Nanobody substitutions at the interface with a bacterial tetraphosphatase

A phenylalanine on a helix of the target, the symmetrical bis(5'-nucleosyl)-tetraphosphatase of a Chloroflexota bacterium, lay where all three CDR loops of the starting nanobody converged. Charged residues and a loop with exposed backbone bordered it. All structures were computed, and every change in binding was a model's prediction rather than a measurement.

Target sequence: MSELLKKLNEYLNGLPIQLQDHLHRTAKLGRELSILHEVNEEKVFVSCIAHDIAKKLNNDEILEESIQNKLTISFEEEKSPILMHGPLAAFWLRKKFKCKDQEIIDSVFFHTTGRPYMSQIEKVVFLADKVEPQKVESNPDLLEVLDVCQSDLDLAIFKYLEMKIRQLLNQGVIIHPLAIEARNFYMK

Starting nanobody: QVQLQESGGGLVQAGGSLRVSCAASGRTLGPRLVAWFRQAPGKEREFLAAMAYNRRTYYGDSVRGRFTISRDYAKNSVDLQLDGLRPEDTAVYYCAAGDFPITDWPPSSFDYWGQGTQVTVSS

Predicted complex (target, then binder):
Amino acid sequence: MSELLKKLNEYLNGLPIQLQDHLHRTAKLGRELSILHEVNEEKVFVSCIAHDIAKKLNNDEILEESIQNKLTISFEEEKSPILMHGPLAAFWLRKKFKCKDQEIIDSVFFHTTGRPYMSQIEKVVFLADKVEPQKVESNPDLLEVLDVCQSDLDLAIFKYLEMKIRQLLNQGVIIHPLAIEARNFYMK
Amino acid sequence: QVQLQESGGGLVQAGGSLRVSCAASGRTLGPRLVAWFRQAPGKEREFLAAMAYNRRTYYGDSVRGRFTISRDYAKNSVDLQLDGLRPEDTAVYYCAAGDFPITDWPPSSFDYWGQGTQVTVSS
């Protein structure tokens, strides 16, 4: 674990400063939520640090890298290659950073859309990415999600996905099926 | 670790249908590609079909149009519906899973295998 985090920190130094700052804010909130919900804080922290490392690449580069590494690409992911940044980051974690921990891999892989049956680690990473302080400052509607995630991870996930899906519908952009499945799964 | 269990094999008349199921125990399948293979005596394992986490499906040429891969949410399984069965389809049918949803399907690309289920098609 400490060897993996050392390699990730070295890699982060080459990323745009705004992306570095996002990763650190996400990891800080992720650790706080992991303590509150009694989730493995070391795995959450590492996953948060790693979750967006493929965003160094633009959309065309993400697609090209995914094709070259023979990753499966759905119709939705081909139309919106940014949807592959989680899968690609998870692939890099496995192959470039030699991460063998499947819980960390899954948390990075599914961090954009969520999925049904997320682990506790996946839930915390998902939420920390969506409601870290800069995100809430930029969109105050997310304050409700931040407040709910202090006590109910599942409800927070549902509320976020409701907001995000409405936003995507209003913008007329493609919606990944997993986001819809996750929203339905976490609906009460 | 992922443990895979096939079920649904058996004896069936030519022209008949059979459904084989692949369930994972212990953990969810995660982002894994789940595939079906078969192996007749004295032959190499043959790719039949695969389903990725995003529901994208792939089929081998010999079974296209006759076999259908699907997910059964009630059983938490990936199933292969075998229609129009022929004596040549007699084989042990294997479920396999790989750690990542890659498009390269030789048996060496899959890290987890079930024990197999026998399908026998009588003439």
């Amino acid at each position: 674990m400490s060897e993996l985090l050392k390699k990730l920190n070295e890699y982060l130094n080459g990323l745009p400063i705004q992306l570095q700052d996002h990763l650190h804010r996400t990891a800080k909130l992720g650790r706080e939520l992991s303590i509150l919900h009694e989730v493995n804080e070391e795995k959450v922290f590492v996953s948060c640090i790693a979750h967006d490392i493929a965003k160094k690449l633009n959309n065309d580069e993400i697609l090209e890298e995914s094709i070259q590494n023979k990753l499966t690409i759905s119709f939705e992911e081909e139309k919106s290659p940014i949807l592959m940044h989680g899968p690609l980051a998870a692939f890099w974690l496995r192959k470039k950073f030699k991460c063998k921990d499947q819980e960390i891999i899954d948390s990075v892989f599914f961090h954009t859309t969520g999925r049904p049956y997320m682990s506790q680690i996946e839930k915390v990473v998902f939420l920390a990415d969506k409601v870290e302080p800069q995100k809430v400052e930029s969109n105050p509607d997310l304050l409700e999600v931040l407040d709910v995630c202090q006590s109910d991870l599942d409800l927070a996930i549902f509320k976020y996905l409701e907001m995000k899906i409405r936003q995507l519908l209003n913008q007329g952009v493609i919606i990944h099926p997993l986001a819809i499945e996750a929203r339905n799964f976490y609906m009460k | 670790q992922v443990q895979l269990q096939e079920s649904g094999g058996g004896l069936v008349q030519a022209g008949g249908s059979l459904r084989v199921s692949c369930a994972a125990s212990g953990r969810t399948l995660g982002p894994r590609l789940v595939a079906w293979f078969r192996q007749a005596p004295g032959k190499e394992r043959e790719f039949l079909a695969a389903m990725a986490y995003n529901r994208r499906t792939y089929y081998g040429d010999s079974v296209r149009g006759r076999f259908t891969i699907s997910r059964d949410y009630a059983k938490n399984s990936v199933d292969l519906q075998l229609d129009g069965l022929r004596p040549e389809d007699t084989a042990v049918y294997y479920c396999a899973a790989g750690d990542f949803p890659i498009t390269d399907w030789p048996p060496s690309s899959f890290d987890y295998w079930g024990q197999g289920t026998q399908v026998t098609v009588s003439s």

That phenylalanine was target F109, with numbering sequential along each chain rather than by an antibody scheme. Each candidate was compared with the parent sequence, the best design up to that point. Substituted residues always belonged to the binder, and the partners they touched to the target.

1. R32L/R56K/I102T altered all three loops: R32 (CDR1) grazed target Q102, R56 (CDR2) hydrogen-bonded to the I73 backbone, and I102 (CDR3) rested against K70. This candidate was predicted to bind far worse than the parent sequence and was discarded. No reliable pose emerged. Threonine may have covered the aliphatic stem of K70 poorly, but the substitutions could not be separated.

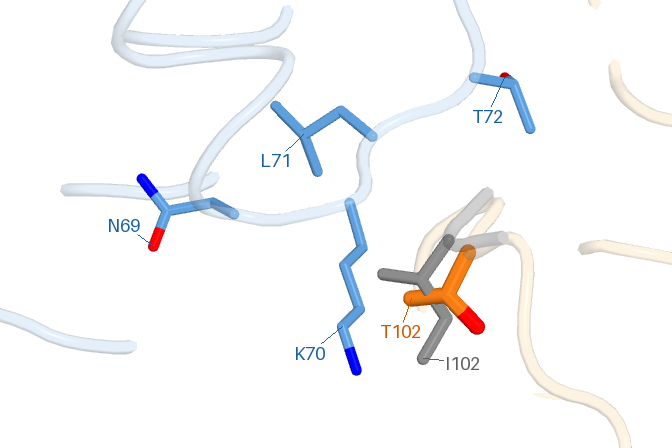
I102T beside target K70, L71 and T72, with the old side chain gray, the new one orange and target residues blue. In every panel, a dashed line is a polar contact in that particular model; some don't hold up in repeat predictions, and the text doesn't count them.

2. In Y53D/R55H/P101A, Y53 (CDR2) had hydrogen-bonded to target E77 and lain against F109, F110 and L178; R55 (CDR2) had formed a salt bridge with E181; and P101 (CDR3) had touched F109 and hydrogen-bonded to T72. The computed verdict was strongly detrimental, and the parent stood. The complex could not be modelled confidently. Trading an aromatic ring for a carboxylate near E77 was one plausible cause.

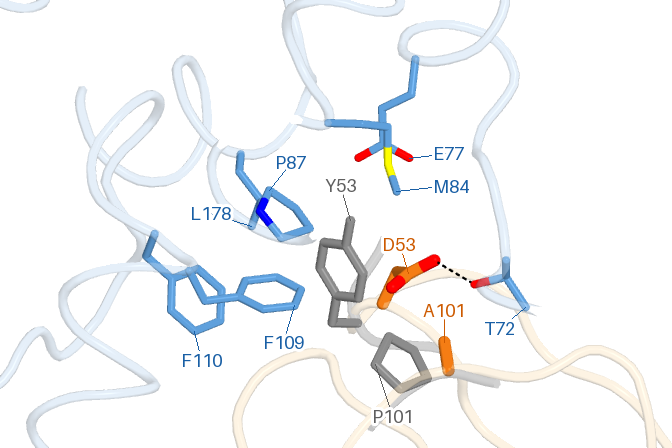
Y53D and P101A with target T72, E77, F109, F110 and L178.

3. D99E lengthened a CDR3 residue that formed a salt bridge with target R94. In the computational screen it was predicted to strengthen binding, and it became the parent sequence. E99 kept the bridge and also packed against R94, suggesting that the extra methylene added contact while preserving the charge pair.

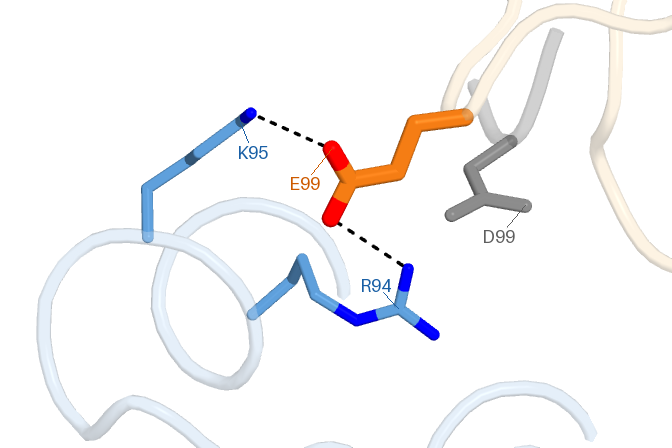
D99E beside target R94 and K95.

4. T28R/P31R/R56N replaced T28 (CDR1), then hydrogen-bonded to target R115; P31 (CDR1), which lay on F109; and R56, bonded to the I73 backbone. With these substitutions the binder was expected to bind more tightly, and all three were carried forward. R28 lay against Y117 and N56 kept the backbone bond. R31 stretched across I105, F109 and F110, hydrogen-bonded to Q102 and formed a salt bridge with D106. Elsewhere, binder F100 gained contact with target L71, while binder N54 and framework Y73 stopped packing against E77 and E181, respectively. Arginine's long stem and charged tip seemed suited to a hydrophobic patch with an acidic edge, although R31 was not tested alone.

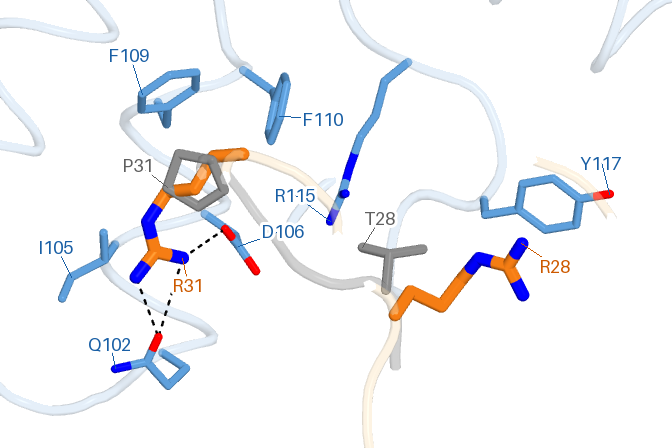
P31R and T28R with target Q102, D106, F109, F110, R115 and Y117.

5. R28T/I102G/T103G changed R28, which lay on target Y117, and two CDR3 residues: I102 touched K70 and L71, while T103 touched T72 and hydrogen-bonded to the K70 backbone. The candidate was predicted to fall far short of the parent and was dropped. No convincing pose was found. Adjacent glycines may have removed packing and loosened the backbone pairing, whereas T28 had been tolerated in the starting design.

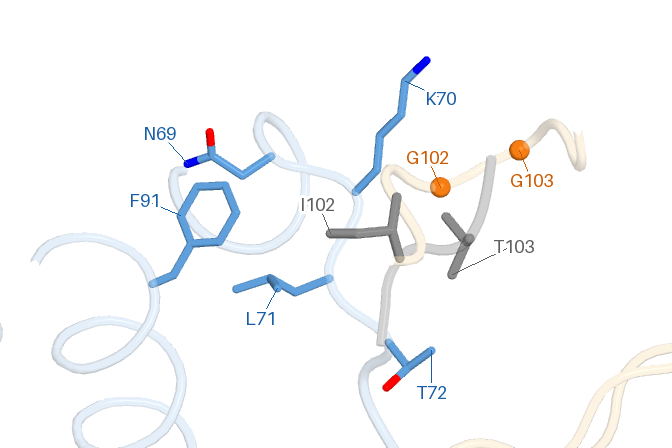
I102G and T103G overlaid on the parent pose, near target K70, L71 and T72.

6. F100Y added a hydroxyl to the CDR3 ring that sat among target L71, A90, F91, R94, I105 and F109. The predicted effect was severely detrimental, so F100 was retained. The model could not place the binder with confidence. This largely nonpolar pocket probably offered the hydroxyl neither room nor a partner.

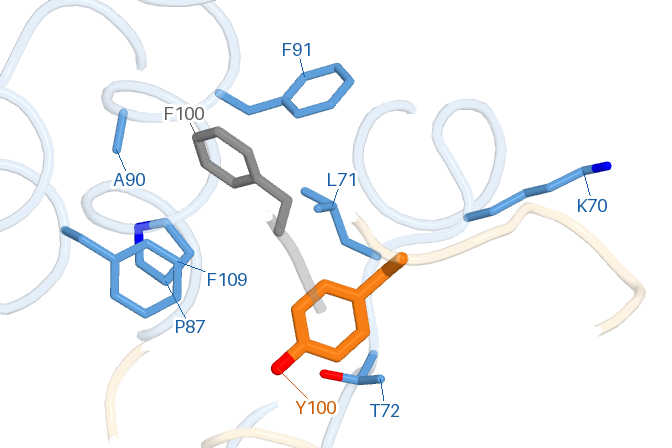
F100Y overlaid on the parent pose, among target L71, A90, F91 and F109.

7. F100Y/P101S/D104K combined that substitution with changes to P101, which touched target T72 and F109, and D104 (CDR3), which formed a salt bridge with K70. The screen predicted much weaker binding, and the parent was kept. The pose was again uncertain. Lysine might have repelled K70, but F100Y alone could account for the result.

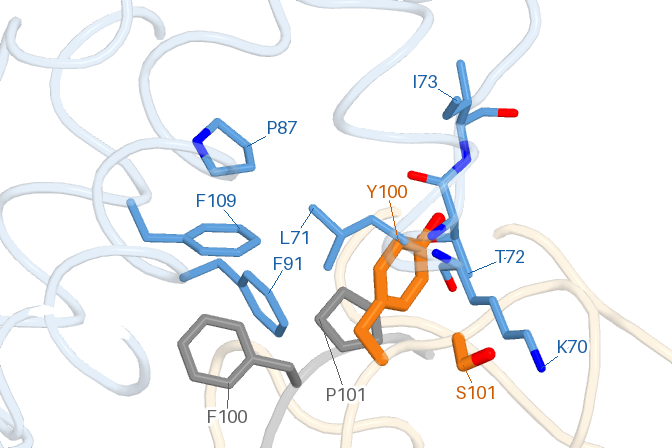
F100Y and P101S overlaid on the parent pose, near target L71, T72, F91 and F109.

8. R28N/N56K/P101D replaced the residues that met target Y117, the I73 backbone, and T72 with F109, respectively. The binder was expected to bind far less tightly and was not pursued. No dependable complex was obtained. A charge against the F109 ring was possibly costly, though the other substitutions may have contributed.

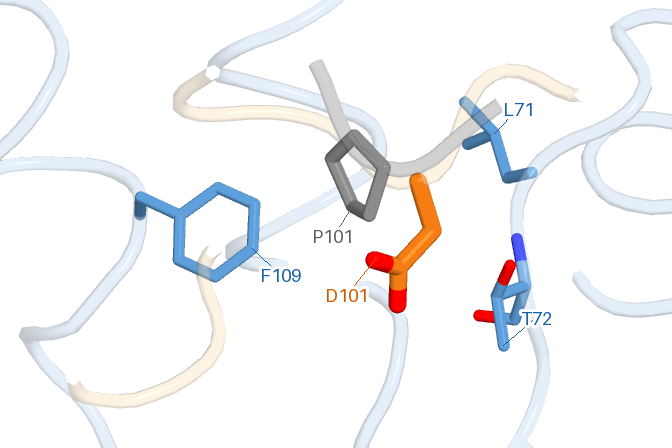
P101D beside target L71, T72 and F109.

9. N54L/F100L/P101Q altered both the pocket-filling F100 and its neighbour P101, along with N54 (CDR2), which touched target S74 and hydrogen-bonded to T72 and E77. This candidate was predicted to underperform the parent by a wide margin and was set aside. Its placement was unresolved. Leucine could not make the side-chain hydrogen bonds of N54 and may have underfilled the pocket at 100, but neither effect was isolated.

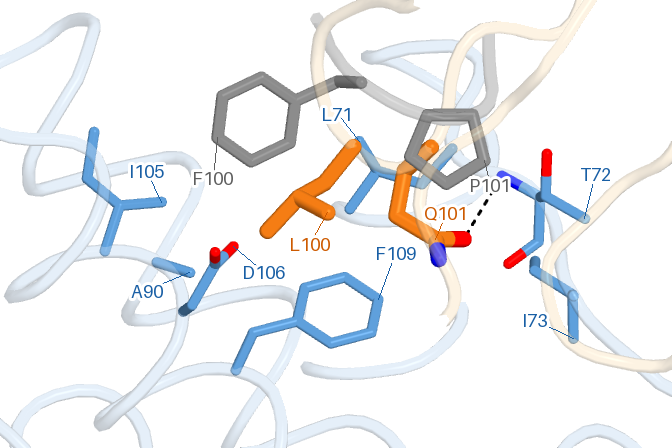
F100L and P101Q with target L71, T72, A90, I105 and F109.

10. P101F alone replaced the proline that touched target T72 and F109 and paired its backbone with that of T72. The computed verdict was highly unfavorable, and proline stayed. No trustworthy pose remained. Since candidates with small, polar or charged residues here had also fared badly, proline's compact shape and backbone restraint probably mattered more than hydrophobicity alone.

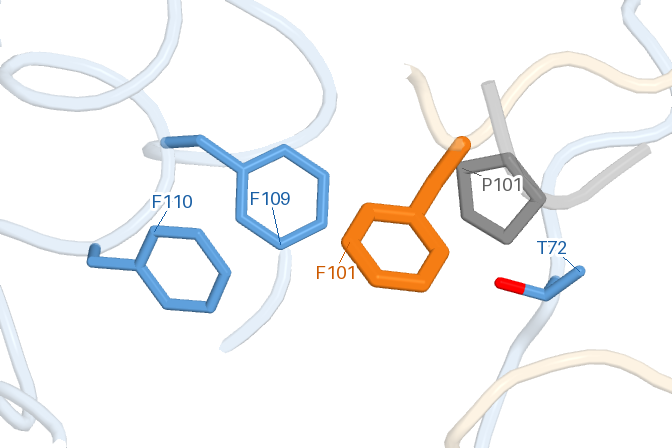
P101F beside target T72, F109 and F110.

11. F100D put a carboxylate in place of the ring enclosed by target L71, A90, F91, R94, I105 and F109. It was predicted to weaken binding greatly and was rejected. The model settled on no clear arrangement. Even with R94 nearby, the pocket apparently required a nonpolar occupant, consistent with the tyrosine result.

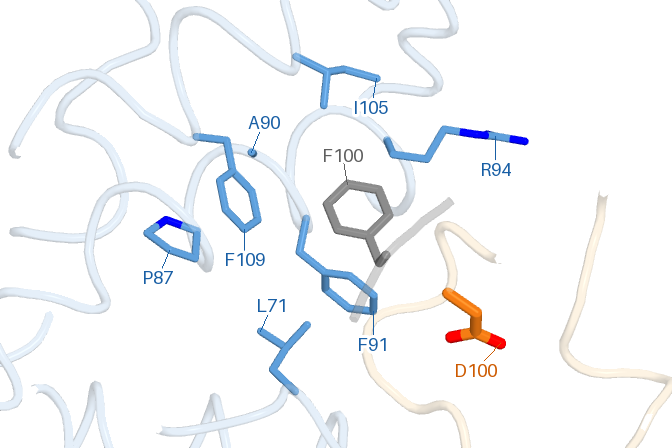
F100D overlaid on the parent pose, among target A90, F91, R94, I105 and F109.

12. G30R/R31K/Y53K changed G30 (CDR1), which brushed target F110 and R115; R31, which spanned Q102, I105, D106, F109 and F110; and Y53, which met E77, F109, F110 and L178. Binding was expected to be far looser, leaving the parent in place. No credible pose resulted. Loss of the Y53 ring, loss of the R31 guanidinium, or added positive charge near R115 could each have been responsible.

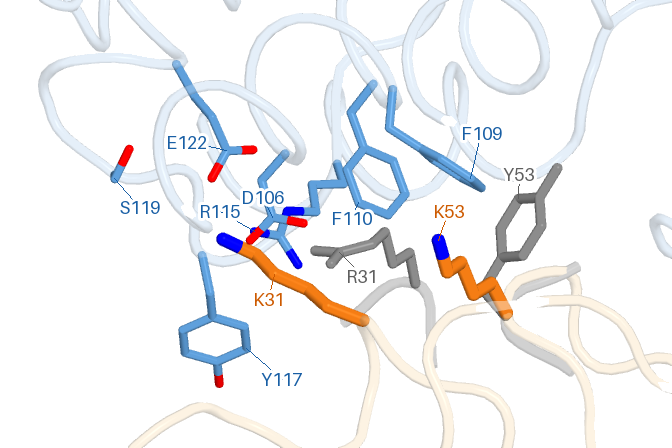
Y53K and R31K overlaid on the parent pose, near target D106, F109, F110 and R115.

13. R28W placed a large ring where arginine had lain against target Y117. The candidate was predicted to bind far worse than the parent, so R28 remained. It lacked a confident pose, and the single earlier contact did not explain so large an effect; the indole may simply have been too bulky.

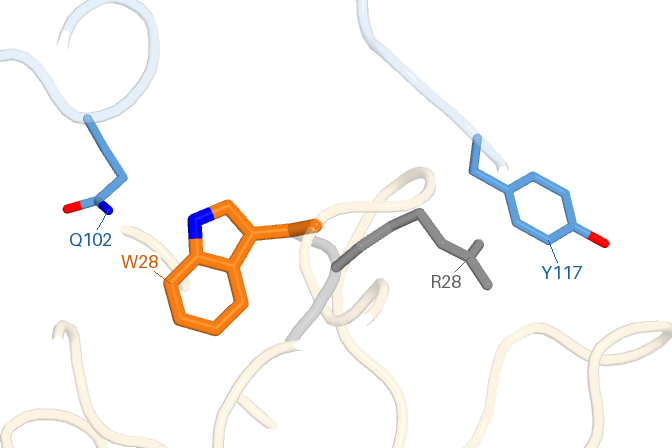
R28W near target Q102 and Y117.

14. Y58T shortened a CDR2 residue that rested on target T72. The predicted verdict was detrimental, and tyrosine was kept. T58 made no stable contact, and although the backbone of binder P101 gained a hydrogen bond to T72, this evidently did not compensate. Threonine was probably too short to reach the target loop.

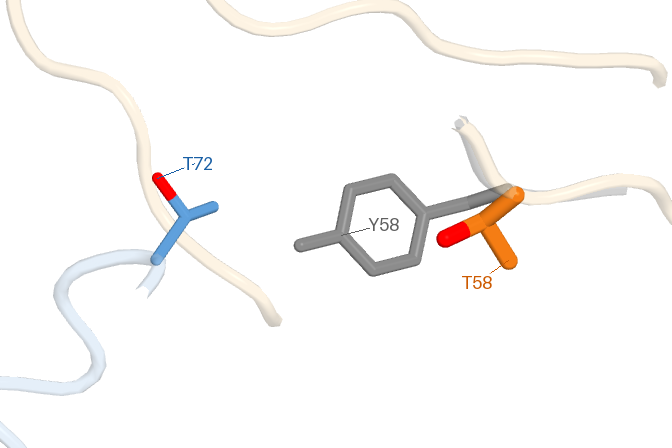
Y58T beside target T72.

15. R32Y replaced a CDR1 arginine that by then hydrogen-bonded to target Q102. The screen predicted stronger binding, and this candidate became the parent sequence. Y32 only skimmed Q102, but binder N56 gained a hydrogen bond to target T72, and binder Y58 exchanged packing on T72 for a hydrogen bond. The benefit may have been indirect, since the contacts of Y32 did not explain it.

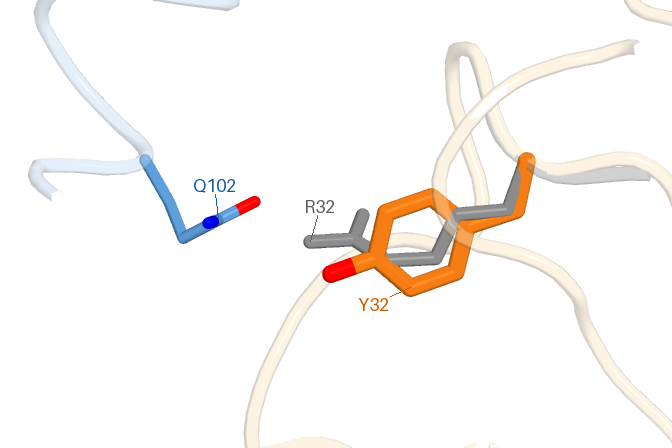
R32Y beside target Q102.

16. R28H/Y32F/D104S changed the residues that lay on target Y117, grazed Q102 and formed the salt bridge with K70, respectively. The binder was expected to bind about as tightly as before, and the parent was retained. H28 still met Y117, F32 still grazed Q102, and S104 scarcely reached K70. Unless opposing effects cancelled, neither the Y32 hydroxyl nor the salt bridge contributed much.

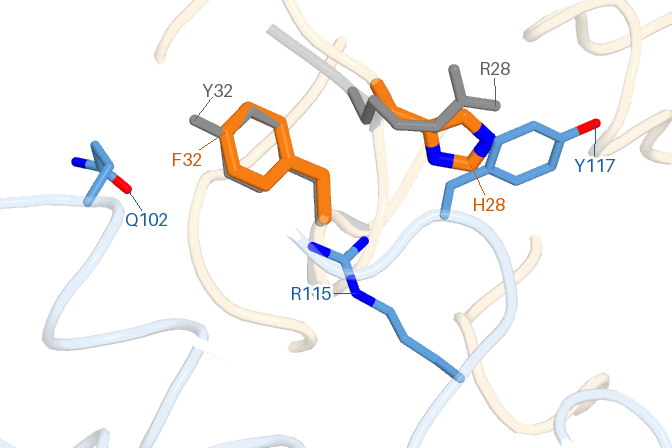
R28H and Y32F near target Q102, R115 and Y117.

17. R55H/N56T/D104S again replaced D104, together with R55, which touched target P177 and paired with E181, and N56, which touched S74 and hydrogen-bonded to T72 and the I73 backbone. The candidate was predicted to roughly match the parent and was not adopted. H55 packed against P177 and E181 and hydrogen-bonded to the latter, T56 rested on T72, S104 made no lasting contact, and binder Y58 lost its bond to T72. The new contacts may have offset those lost.

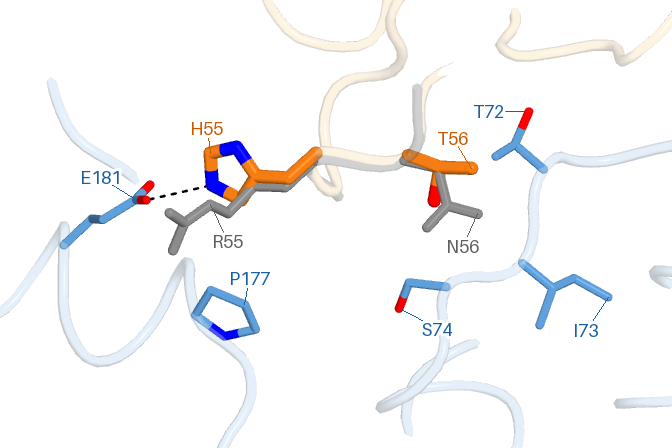
N56T and R55H with target T72, I73, S74, P177 and E181.

The best design overall was candidate 15, carrying T28R/P31R/R32Y/R56N/D99E. Its interface was modelled with confidence, and it was predicted to bind far better than the starting nanobody.

Final nanobody: QVQLQESGGGLVQAGGSLRVSCAASGRRLGRYLVAWFRQAPGKEREFLAAMAYNRNTYYGDSVRGRFTISRDYAKNSVDLQLDGLRPEDTAVYYCAAGEFPITDWPPSSFDYWGQGTQVTVSS

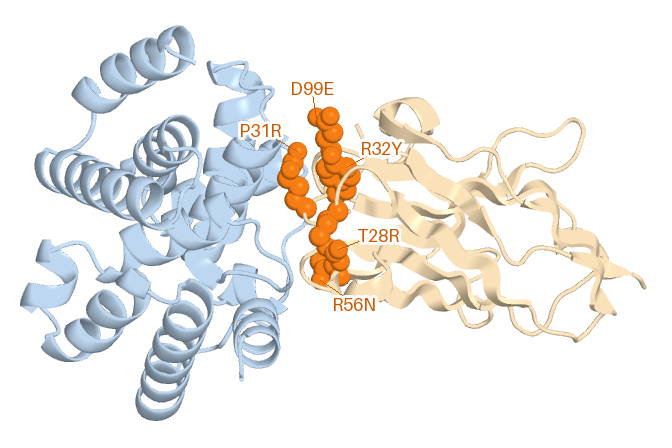
The final complex, with the target pale blue, the binder pale orange and side chains that differ from the start as orange spheres.

Against this target, the predictions favored a nonpolar core: phenylalanine at binder position 100, in the pocket formed by target A90, F91, R94, I105 and F109, and proline at 101, with the CDR3 backbone paired to target K70 and T72. Around it they favored glutamate at 99 to meet R94, a long residue such as tyrosine at 58 to reach T72, and an aromatic ring at 32. Arginine at 31, reaching across F109 to D106, and tyrosine at 53, linking F109 to E77, were also part of the preferred interface, though neither was tested alone.

Binder positions 28, 55, 56 and 104 appeared more tolerant, accepting histidine, histidine, threonine and serine, respectively, in combined substitutions. The predictions argued against polar groups at 100, replacing P101, tryptophan at 28 and shortening Y58, and less certainly against paired glycines at 102 and 103.